The binding site on this target, a carrier domain-containing protein from Pectobacteriaceae, mixes exposed hydrophobic side chains with acidic ones across helices and loops. A binder has to cover the greasy surface while accommodating carboxylates that are costly to take out of water.

The binder is a nanobody, and each step compares one mutation with the incumbent, the best design so far. None of these binders has been made or assayed, so all structures and binding effects are predictions.

Target sequence: MADIINDLITIITSELESLGLDEHRINLVLSGRELYGFSGILDSVKLVELIAGLNDRIEKITGKNIDLFERMDNEFFGNFSNINALSHYLAESIQHAPL

Starting nanobody: QVQLVESGGGLVQPGGSLRLSCVASGFAASGVELKIIGWFRQAPGKEREGLSLIYDDSGDETSYSDSVKGRFTISRDNAKNTVYLQMNSLKPEDTAVYYCVALVSVGGRLRRYWGQGTQVTVSS

Co-folded model of the target and the binder:
């Protein structure tokens, strides 16, 4: 379990780099800085970019393609408030995804 | 097959306005479900940047990047299968190729589709 979460954190930070975040901002996120929310480093458009890019990376690695937007409700963006919450959401999503 | 075709780019003076159109097709096929459609741009020498999105839900909610909020407006005409980007108060920094982008579920798999792009140049 911990190894899967650590792997997902690495994937998330790689995607953040691809979106143009520098090393300083990535280190802030790893240290607990909010991704999305009042104090978050991403606006809603960049958050959607992150989620779409993560879907592509996860498919490349696992063969599973996940519709991460299937559950767009009031709590949708809360799953993406910080890197730990996002990593656990992705782990759960991968576990239940069809091939 | 999903296709996106942009139009409406061109040369415009600073402070001017321009409306981009994106005609979307191929969503009527079985197993094809639009999730999100919107606009991105890429300026010379810069990374691709997301601008505005419409979520294909019951409310057609919209999102805007901080860089264009208040100046750009996304809208949709379902009868014409067309998405618009109204760009007001244009600045030289808005010079870029503008792309229509859709996130689509095809057979339960999420796919991204891009248009060919339309050039917008803001210059005196």
């Amino acid at each position: 379990m911990a190894d899967i979460i650590n792997d997902l954190i690495t994937i998330i930070t790689s995607e953040l780099e691809s979106l143009g975040l520098d090393e300083h901002r990535i280190n802030l996120v790893l240290s607990g800085r909010e991704l999305y929310g009042f104090s978050g480093i991403l606006d809603s458009v960049k958050l959607v970019e992150l989620i779409a890019g993560l879907n592509d990376r996860i498919e490349k690695i696992t063969g599973k393609n996940i519709d991460l937007f299937e559950r767009m409700d009031n709590e949708f963006f809360g799953n993406f408030s910080n890197i730990n919450a996002l990593s656990h959401y992705l782990a759960e999503s991968i576990q239940h995804a069809p091939l | 097959q999903v296709q996106l075709v942009e139009s409406g780019g061109g040369l415009v003076q600073p402070g001017g306005s321009l409306r981009l159109s994106c005609v979307a097709s191929g969503f009527a096929a079985s197993g094809v479900e639009l999730k999100i459609i919107g606009w991105f741009r890429q300026a010379p020498g810069k990374e691709r940047e997301g601008l505005s999105l419409i979520y294909d839900d019951s409310g057609d909610e919209t999102s805007y990047s901080d860089s264009v909020k208040g100046r750009f407006t996304i809208s949709r005409d379902n009868a014409k299968n067309t998405v618009y980007l109204q760009m007001n108060s244009l600045k030289p920094e808005d010079t870029a190729v503008y792309y229509c982008v859709a996130l689509v579920s095809v057979g339960g798999r999420l796919r991204r589709y891009w248009g060919q792009g339309t050039q917008v140049t803001v210059s005196s």

Numbering runs sequentially along each chain and follows no antibody scheme.

## Step 1: R112P

Arg112 in the binder's CDR3 rests on target Ala52 and forms a salt bridge with Asp56. If R112P is tested, it should come out far behind the incumbent. No reliable binding pose emerges. Proline removes a positive charge beside an acidic helix and may also distort the loop.

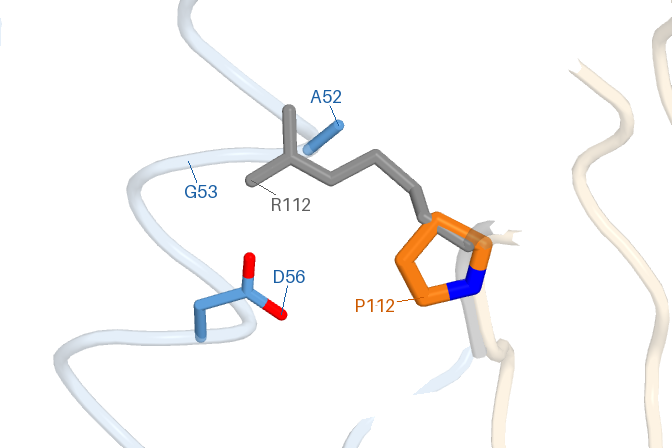
R112P laid onto the earlier pose, with the old side chain gray, the new one orange, and target Ala52, Gly53 and Asp56 blue. Throughout, dashed lines are the polar contacts of just the one model drawn; the text counts only contacts that most of the models share.

## Step 2: R111Y

The neighbouring binder residue, Arg111, has no stable contact with the target. According to the structural model, R111Y leaves binding about the same. Tyrosine finds no partner either, and although binder Lys35 gains packing against target Phe69, the mutation is not kept.

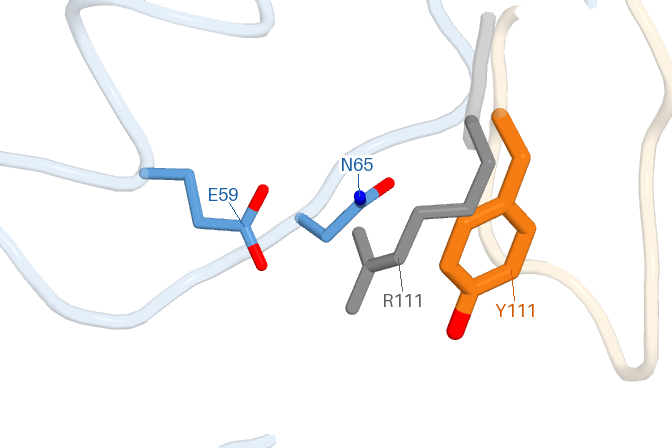
R111Y with target Glu59 and Asn65.

## Step 3: L103F

Leu103 in CDR3 lies against target Phe69. The L103F variant is predicted to be a better binder than the incumbent, and replaces it. The ring meets target Val48 and Ala52 instead, suggesting that a larger, flatter side chain covers this nonpolar helix face more fully.

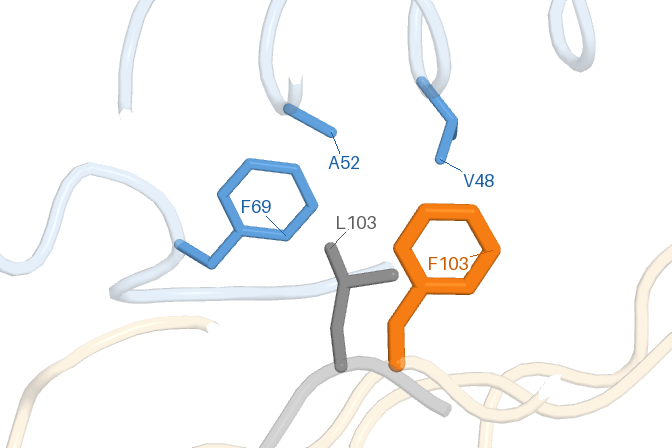
L103F with target Val48, Ala52 and Phe69.

## Step 4: L53F

Leu53 in CDR2 sits against target Val45 and Val48. If L53F is made, binding is likely to be much poorer. The variant cannot be placed on the target with confidence, perhaps because the space beside the valines is too tight for a ring.

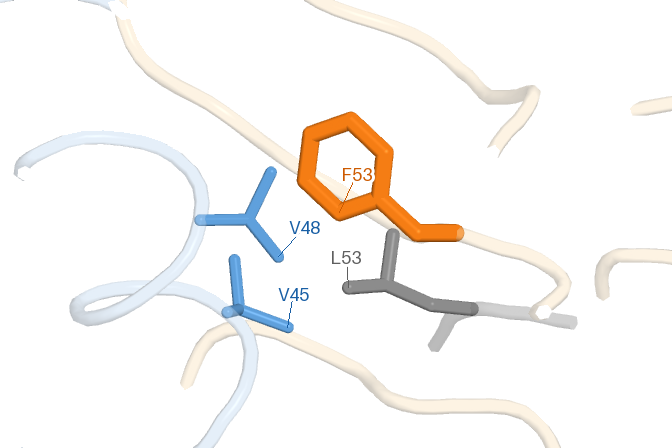
L53F with target Val45 and Val48.

## Step 5: Y55F

Tyr55 in CDR2 touches target Val48, Met72 and Phe77. The prediction for Y55F: a worse binder. Phenylalanine keeps Val48 and Met72 but loses Phe77, while binder Ile36 parts from target Met72. The hydroxyl may help position the ring, though no hydrogen bond is evident.

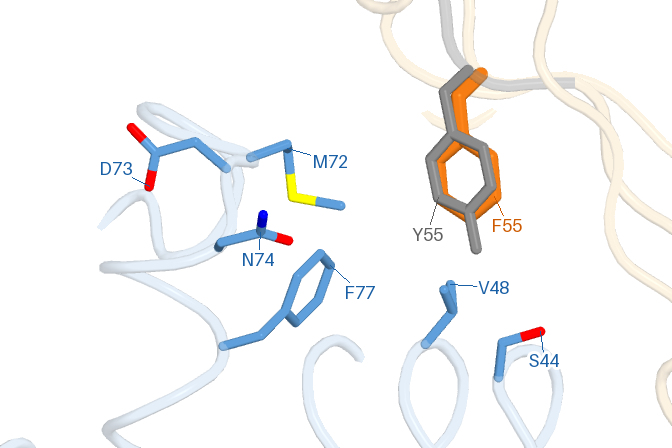
Y55F with target residues including Val48, Met72 and Phe77.

## Step 6: R109L

Arg109 in CDR3 lies along target Glu59 and pairs with its charge. If R109L is tested, it should fall behind the incumbent. Leucine touches target Asn65 instead, which probably does not repay the lost salt bridge.

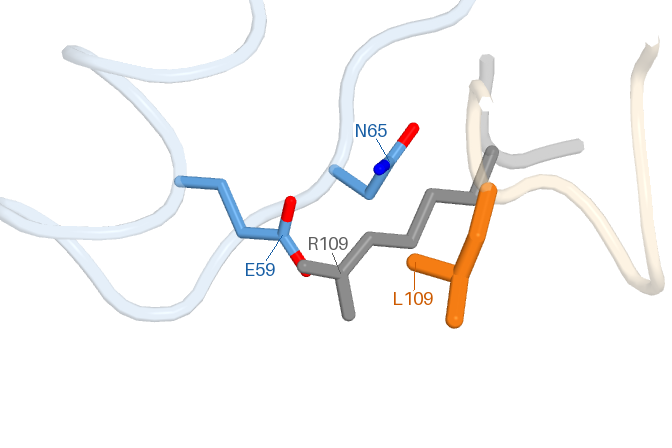
R109L with target Glu59 and Asn65.

## Step 7: Y55R

This mutation puts arginine where binder Tyr55 meets target Val48, Met72 and Phe77. According to the structural model, Y55R decreases binding. Arginine reaches Met72 and Phe77 but not Val48. A flexible, charged chain presumably suits this hydrophobic cluster less well than tyrosine does.

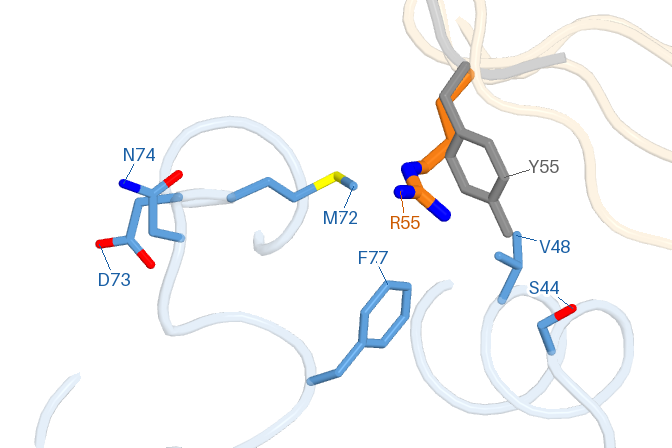
Y55R with target residues including Val48, Met72 and Phe77.

## Step 8: S58L

Ser58 in CDR2 makes no lasting contact with the target. The S58L variant is predicted to be a far better binder than the incumbent, and is carried forward with L103F. Leucine settles against target Met72 and Asp73, likely extending the buried surface along that loop. Binder Lys35 also gains a hydrogen bond to the backbone of target Phe69, and binder Leu110 reaches target Asp67, although binder Ile36 leaves target Val48.

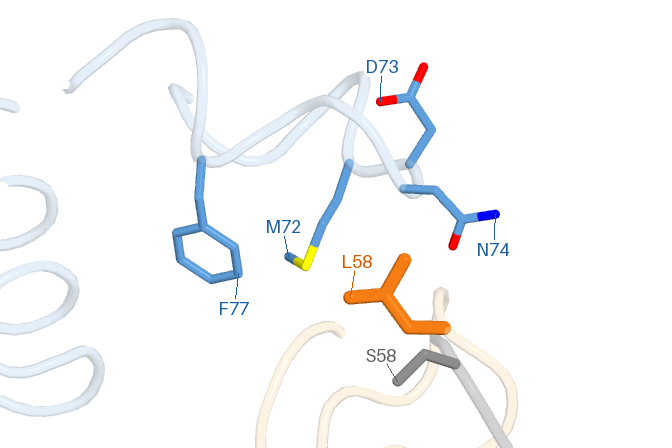
S58L with target Met72, Asp73, Asn74 and Phe77.

## Step 9: Y55F

With Leu58 in place, binder Tyr55 still contacts target Val48, Met72 and Phe77. If Y55F is made here, binding is likely to be poorer. This time the ring keeps those partners, but contacts lapse elsewhere, including that of binder Phe103 with target Val48. The local packing does not explain the preference for the hydroxyl.

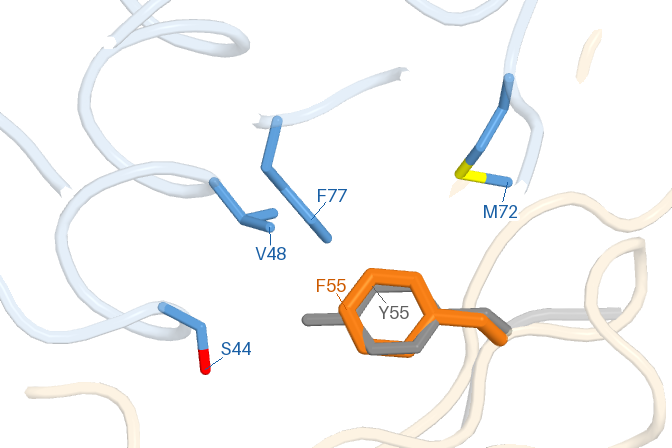
Y55F with target Ser44, Val48, Met72 and Phe77.

## Step 10: R112F

Binder Arg112 retains its packing with target Ala52 and its salt bridge to Asp56. The prediction for R112F: a far worse binder. The model gives no trustworthy pose. A neutral ring is probably a poor substitute for a cation next to the aspartate.

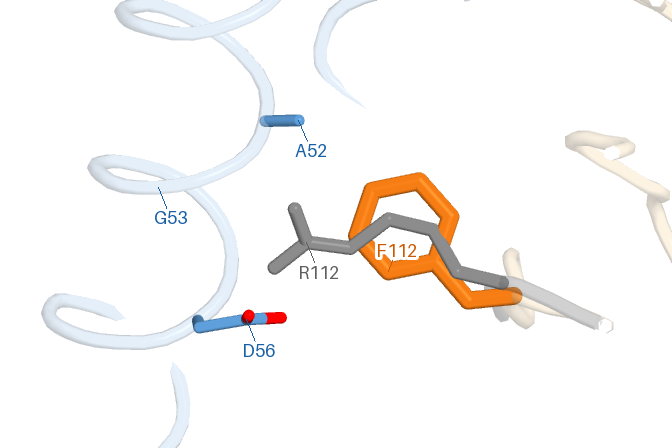
R112F laid onto the earlier pose, with target Ala52, Gly53 and Asp56.

## Step 11: K35I

Lys35 in CDR1 leans on target Phe69 and donates a hydrogen bond to its backbone. If K35I is tested, it should trail the incumbent by a wide margin. No convincing complex is found. Isoleucine has neither a side-chain donor nor a charge, and both may matter beside this acidic loop.

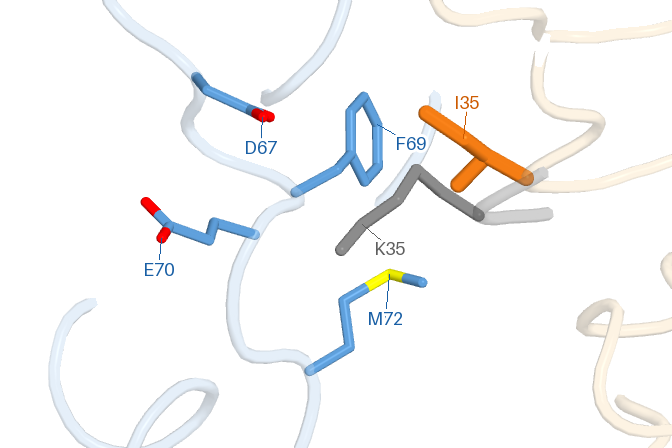
K35I with target Asp67, Phe69, Glu70 and Met72.

## Step 12: L53W

Tryptophan replaces binder Leu53, which contacts target Val45 and Val48. According to the structural model, L53W sharply decreases binding. The indole touches both valines and even hydrogen bonds to the Val45 backbone, but binder Lys35 loses its hydrogen bond to target Phe69, and binder Arg112 comes off target Ala52. Together with L53F, this suggests that extra bulk here unsettles the wider interface.

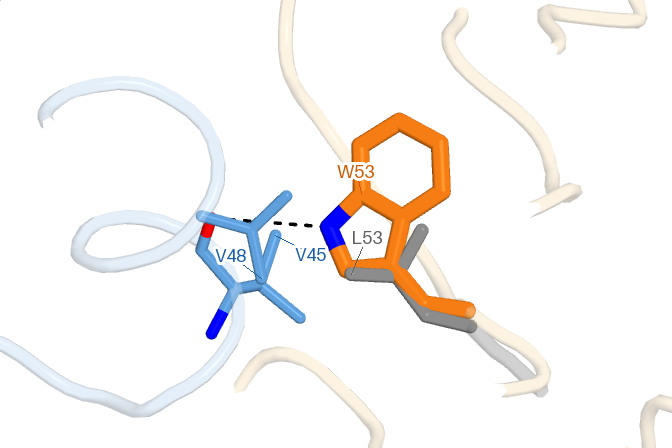
L53W with target Val45 and Val48.

## Step 13: R109L

Binder Arg109 now touches target Asn65 as well as its salt-bridge partner, Glu59. The R109L variant is expected to be a worse binder than the incumbent. Of those partners only Asn65 remains, again pointing to the value of the charge pair.

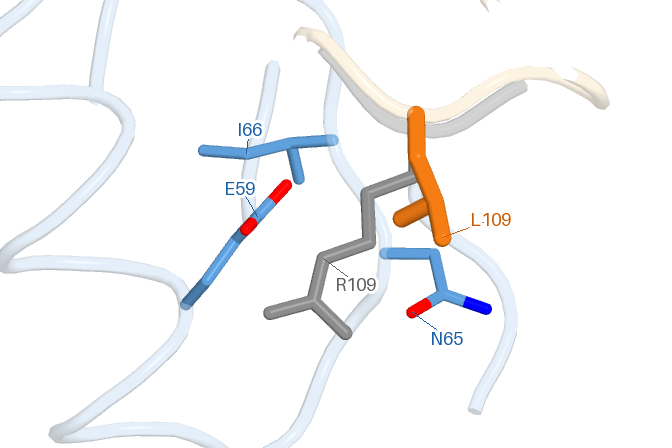
R109L with target Glu59, Asn65 and Ile66.

## Step 14: D57F

Asp57 in CDR2 only grazes target Phe69 and Met72. If D57F is made, binding is likely to be much poorer. The ring lands on Phe69, but binder Lys35 loses its hydrogen bond there, and binder Ile36 and Tyr55 both lose Met72. The new contact appears to displace more useful ones.

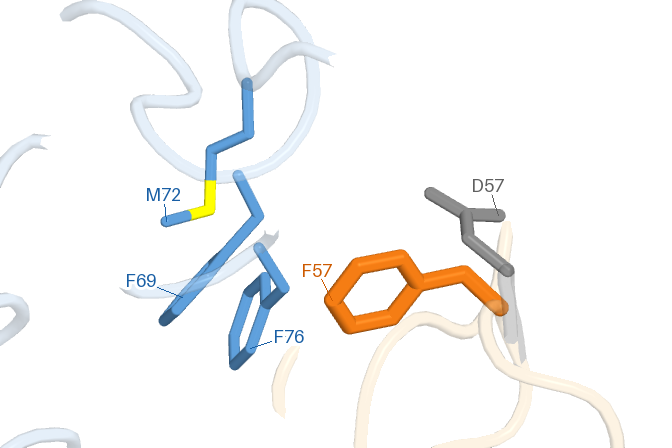
D57F with target Phe69, Met72 and Phe76.

## Step 15: R112K

Lysine takes the place of binder Arg112, the partner of target Ala52 and Asp56. The prediction for R112K: essentially no change in binding, so the incumbent stays. Lysine holds no steady contact, which suggests that a positive charge near this acidic surface matters more than a fixed salt bridge.

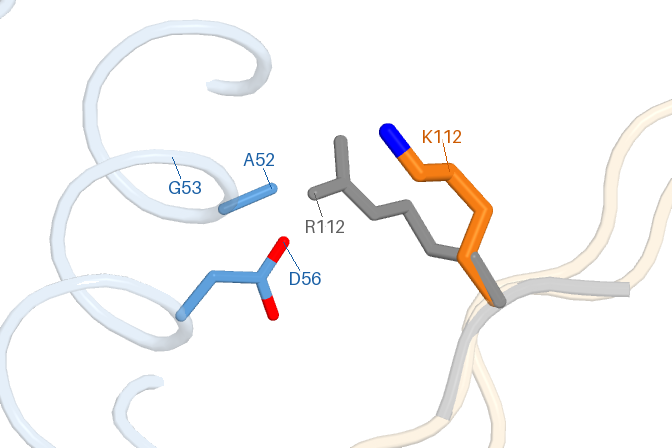
R112K with target Ala52, Gly53 and Asp56.

## Step 16: L110F

Leu110 in CDR3 nestles among target Asn55, Asp67 and Phe69, and shares a main-chain hydrogen bond with target Ile66. If L110F is tested, it should come out behind the incumbent. The ring keeps the packing and adds target Ala52, but the bond to Ile66 disappears, as does that from binder Lys35 to target Phe69. The larger side chain may push the backbones apart.

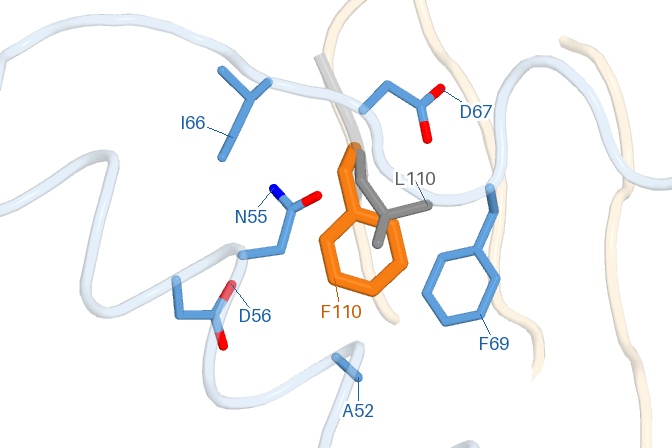
L110F with target residues including Ala52, Asn55, Ile66 and Phe69.

## Step 17: G108D

Gly108 in CDR3 lightly brushes target Asn65, Ile66 and Asp67. According to the structural model, G108D leaves binding roughly unaffected, and it is not kept. Aspartate reaches target Pro98, a peripheral contact that seems to add little.

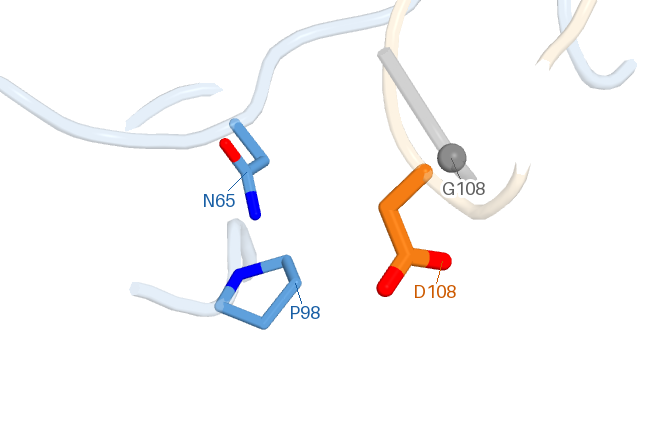
G108D with target Asn65 and Pro98.

## Step 18: L110I

This mutation substitutes an isomer for binder Leu110, which touches target Asn55, Asp67 and Phe69 and bonds to the Ile66 backbone. The L110I variant is predicted to be a far worse binder than the incumbent. The packing partners survive, but the same hydrogen bonds vanish as with L110F. Branching next to the main chain may strain the loop, though the contacts do not explain why the penalty is larger.

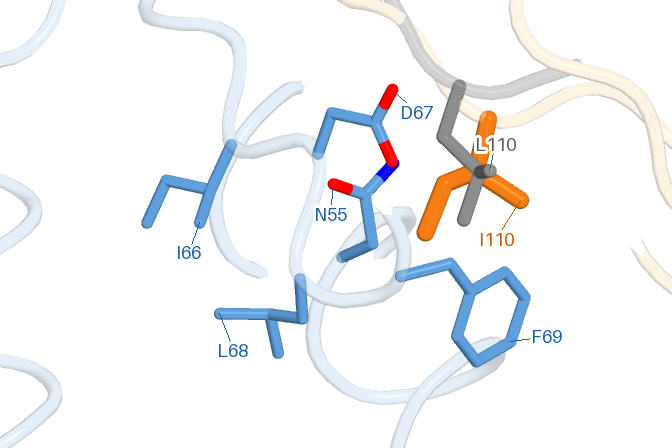
L110I with target residues including Asn55, Ile66, Asp67 and Phe69.

## Step 19: R112H

Histidine replaces binder Arg112, which lies against target Ala52 and pairs with Asp56. If R112H is made, binding is likely to be much poorer. The salt bridge becomes a hydrogen bond, and binder Leu110 trades its backbone bond with target Ile66 for one with Asn65. Histidine is mostly neutral, consistent with a need for positive charge here.

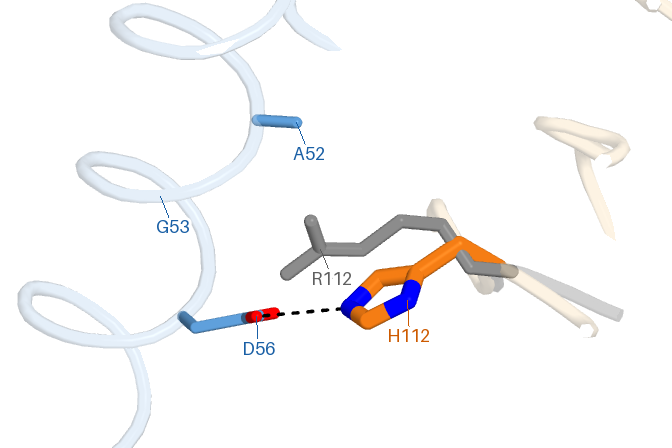
R112H with target Ala52, Gly53 and Asp56.

## What the predictions favor

The best design is L103F/S58L, which has a confidently modelled interface and is predicted to bind far better than the start.

Final sequence: QVQLVESGGGLVQPGGSLRLSCVASGFAASGVELKIIGWFRQAPGKEREGLSLIYDDLGDETSYSDSVKGRFTISRDNAKNTVYLQMNSLKPEDTAVYYCVAFVSVGGRLRRYWGQGTQVTVSS

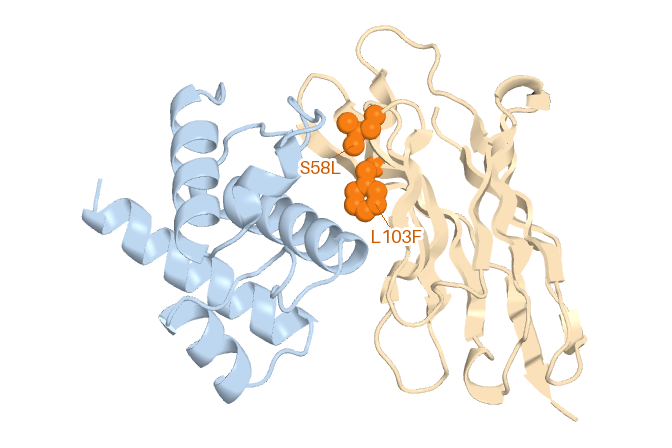
The final complex, with the target pale blue, the binder pale orange, and the L103F/S58L side chains as orange spheres.

The predictions favor a closely fitted hydrophobic centre. Binder Leu53 and Phe103 cover the target helix bearing Val45, Val48 and Ala52, while binder Ile36, Tyr55 and Leu58 gather around target Met72. Binder position 55 does best as tyrosine, and position 110 as leucine, which packs beside target Phe69 while preserving the backbone bond to Ile66. Framework contacts with target Asp43, Ser44, Val45 and Glu49 complete the interface, but those binder positions are not varied here.

Around this centre, the models prefer positive charge on the binder: lysine at 35 for the target's Phe69 loop, arginine at 109 for its Glu59, and arginine or lysine at 112 near its Asp56. They argue against neutral replacements at those positions, aromatic rings at 53, 57 or 110, and isoleucine at 110. Added hydrophobic bulk looks useful only where it fits without costing the surrounding hydrogen bonds and packing more than it brings.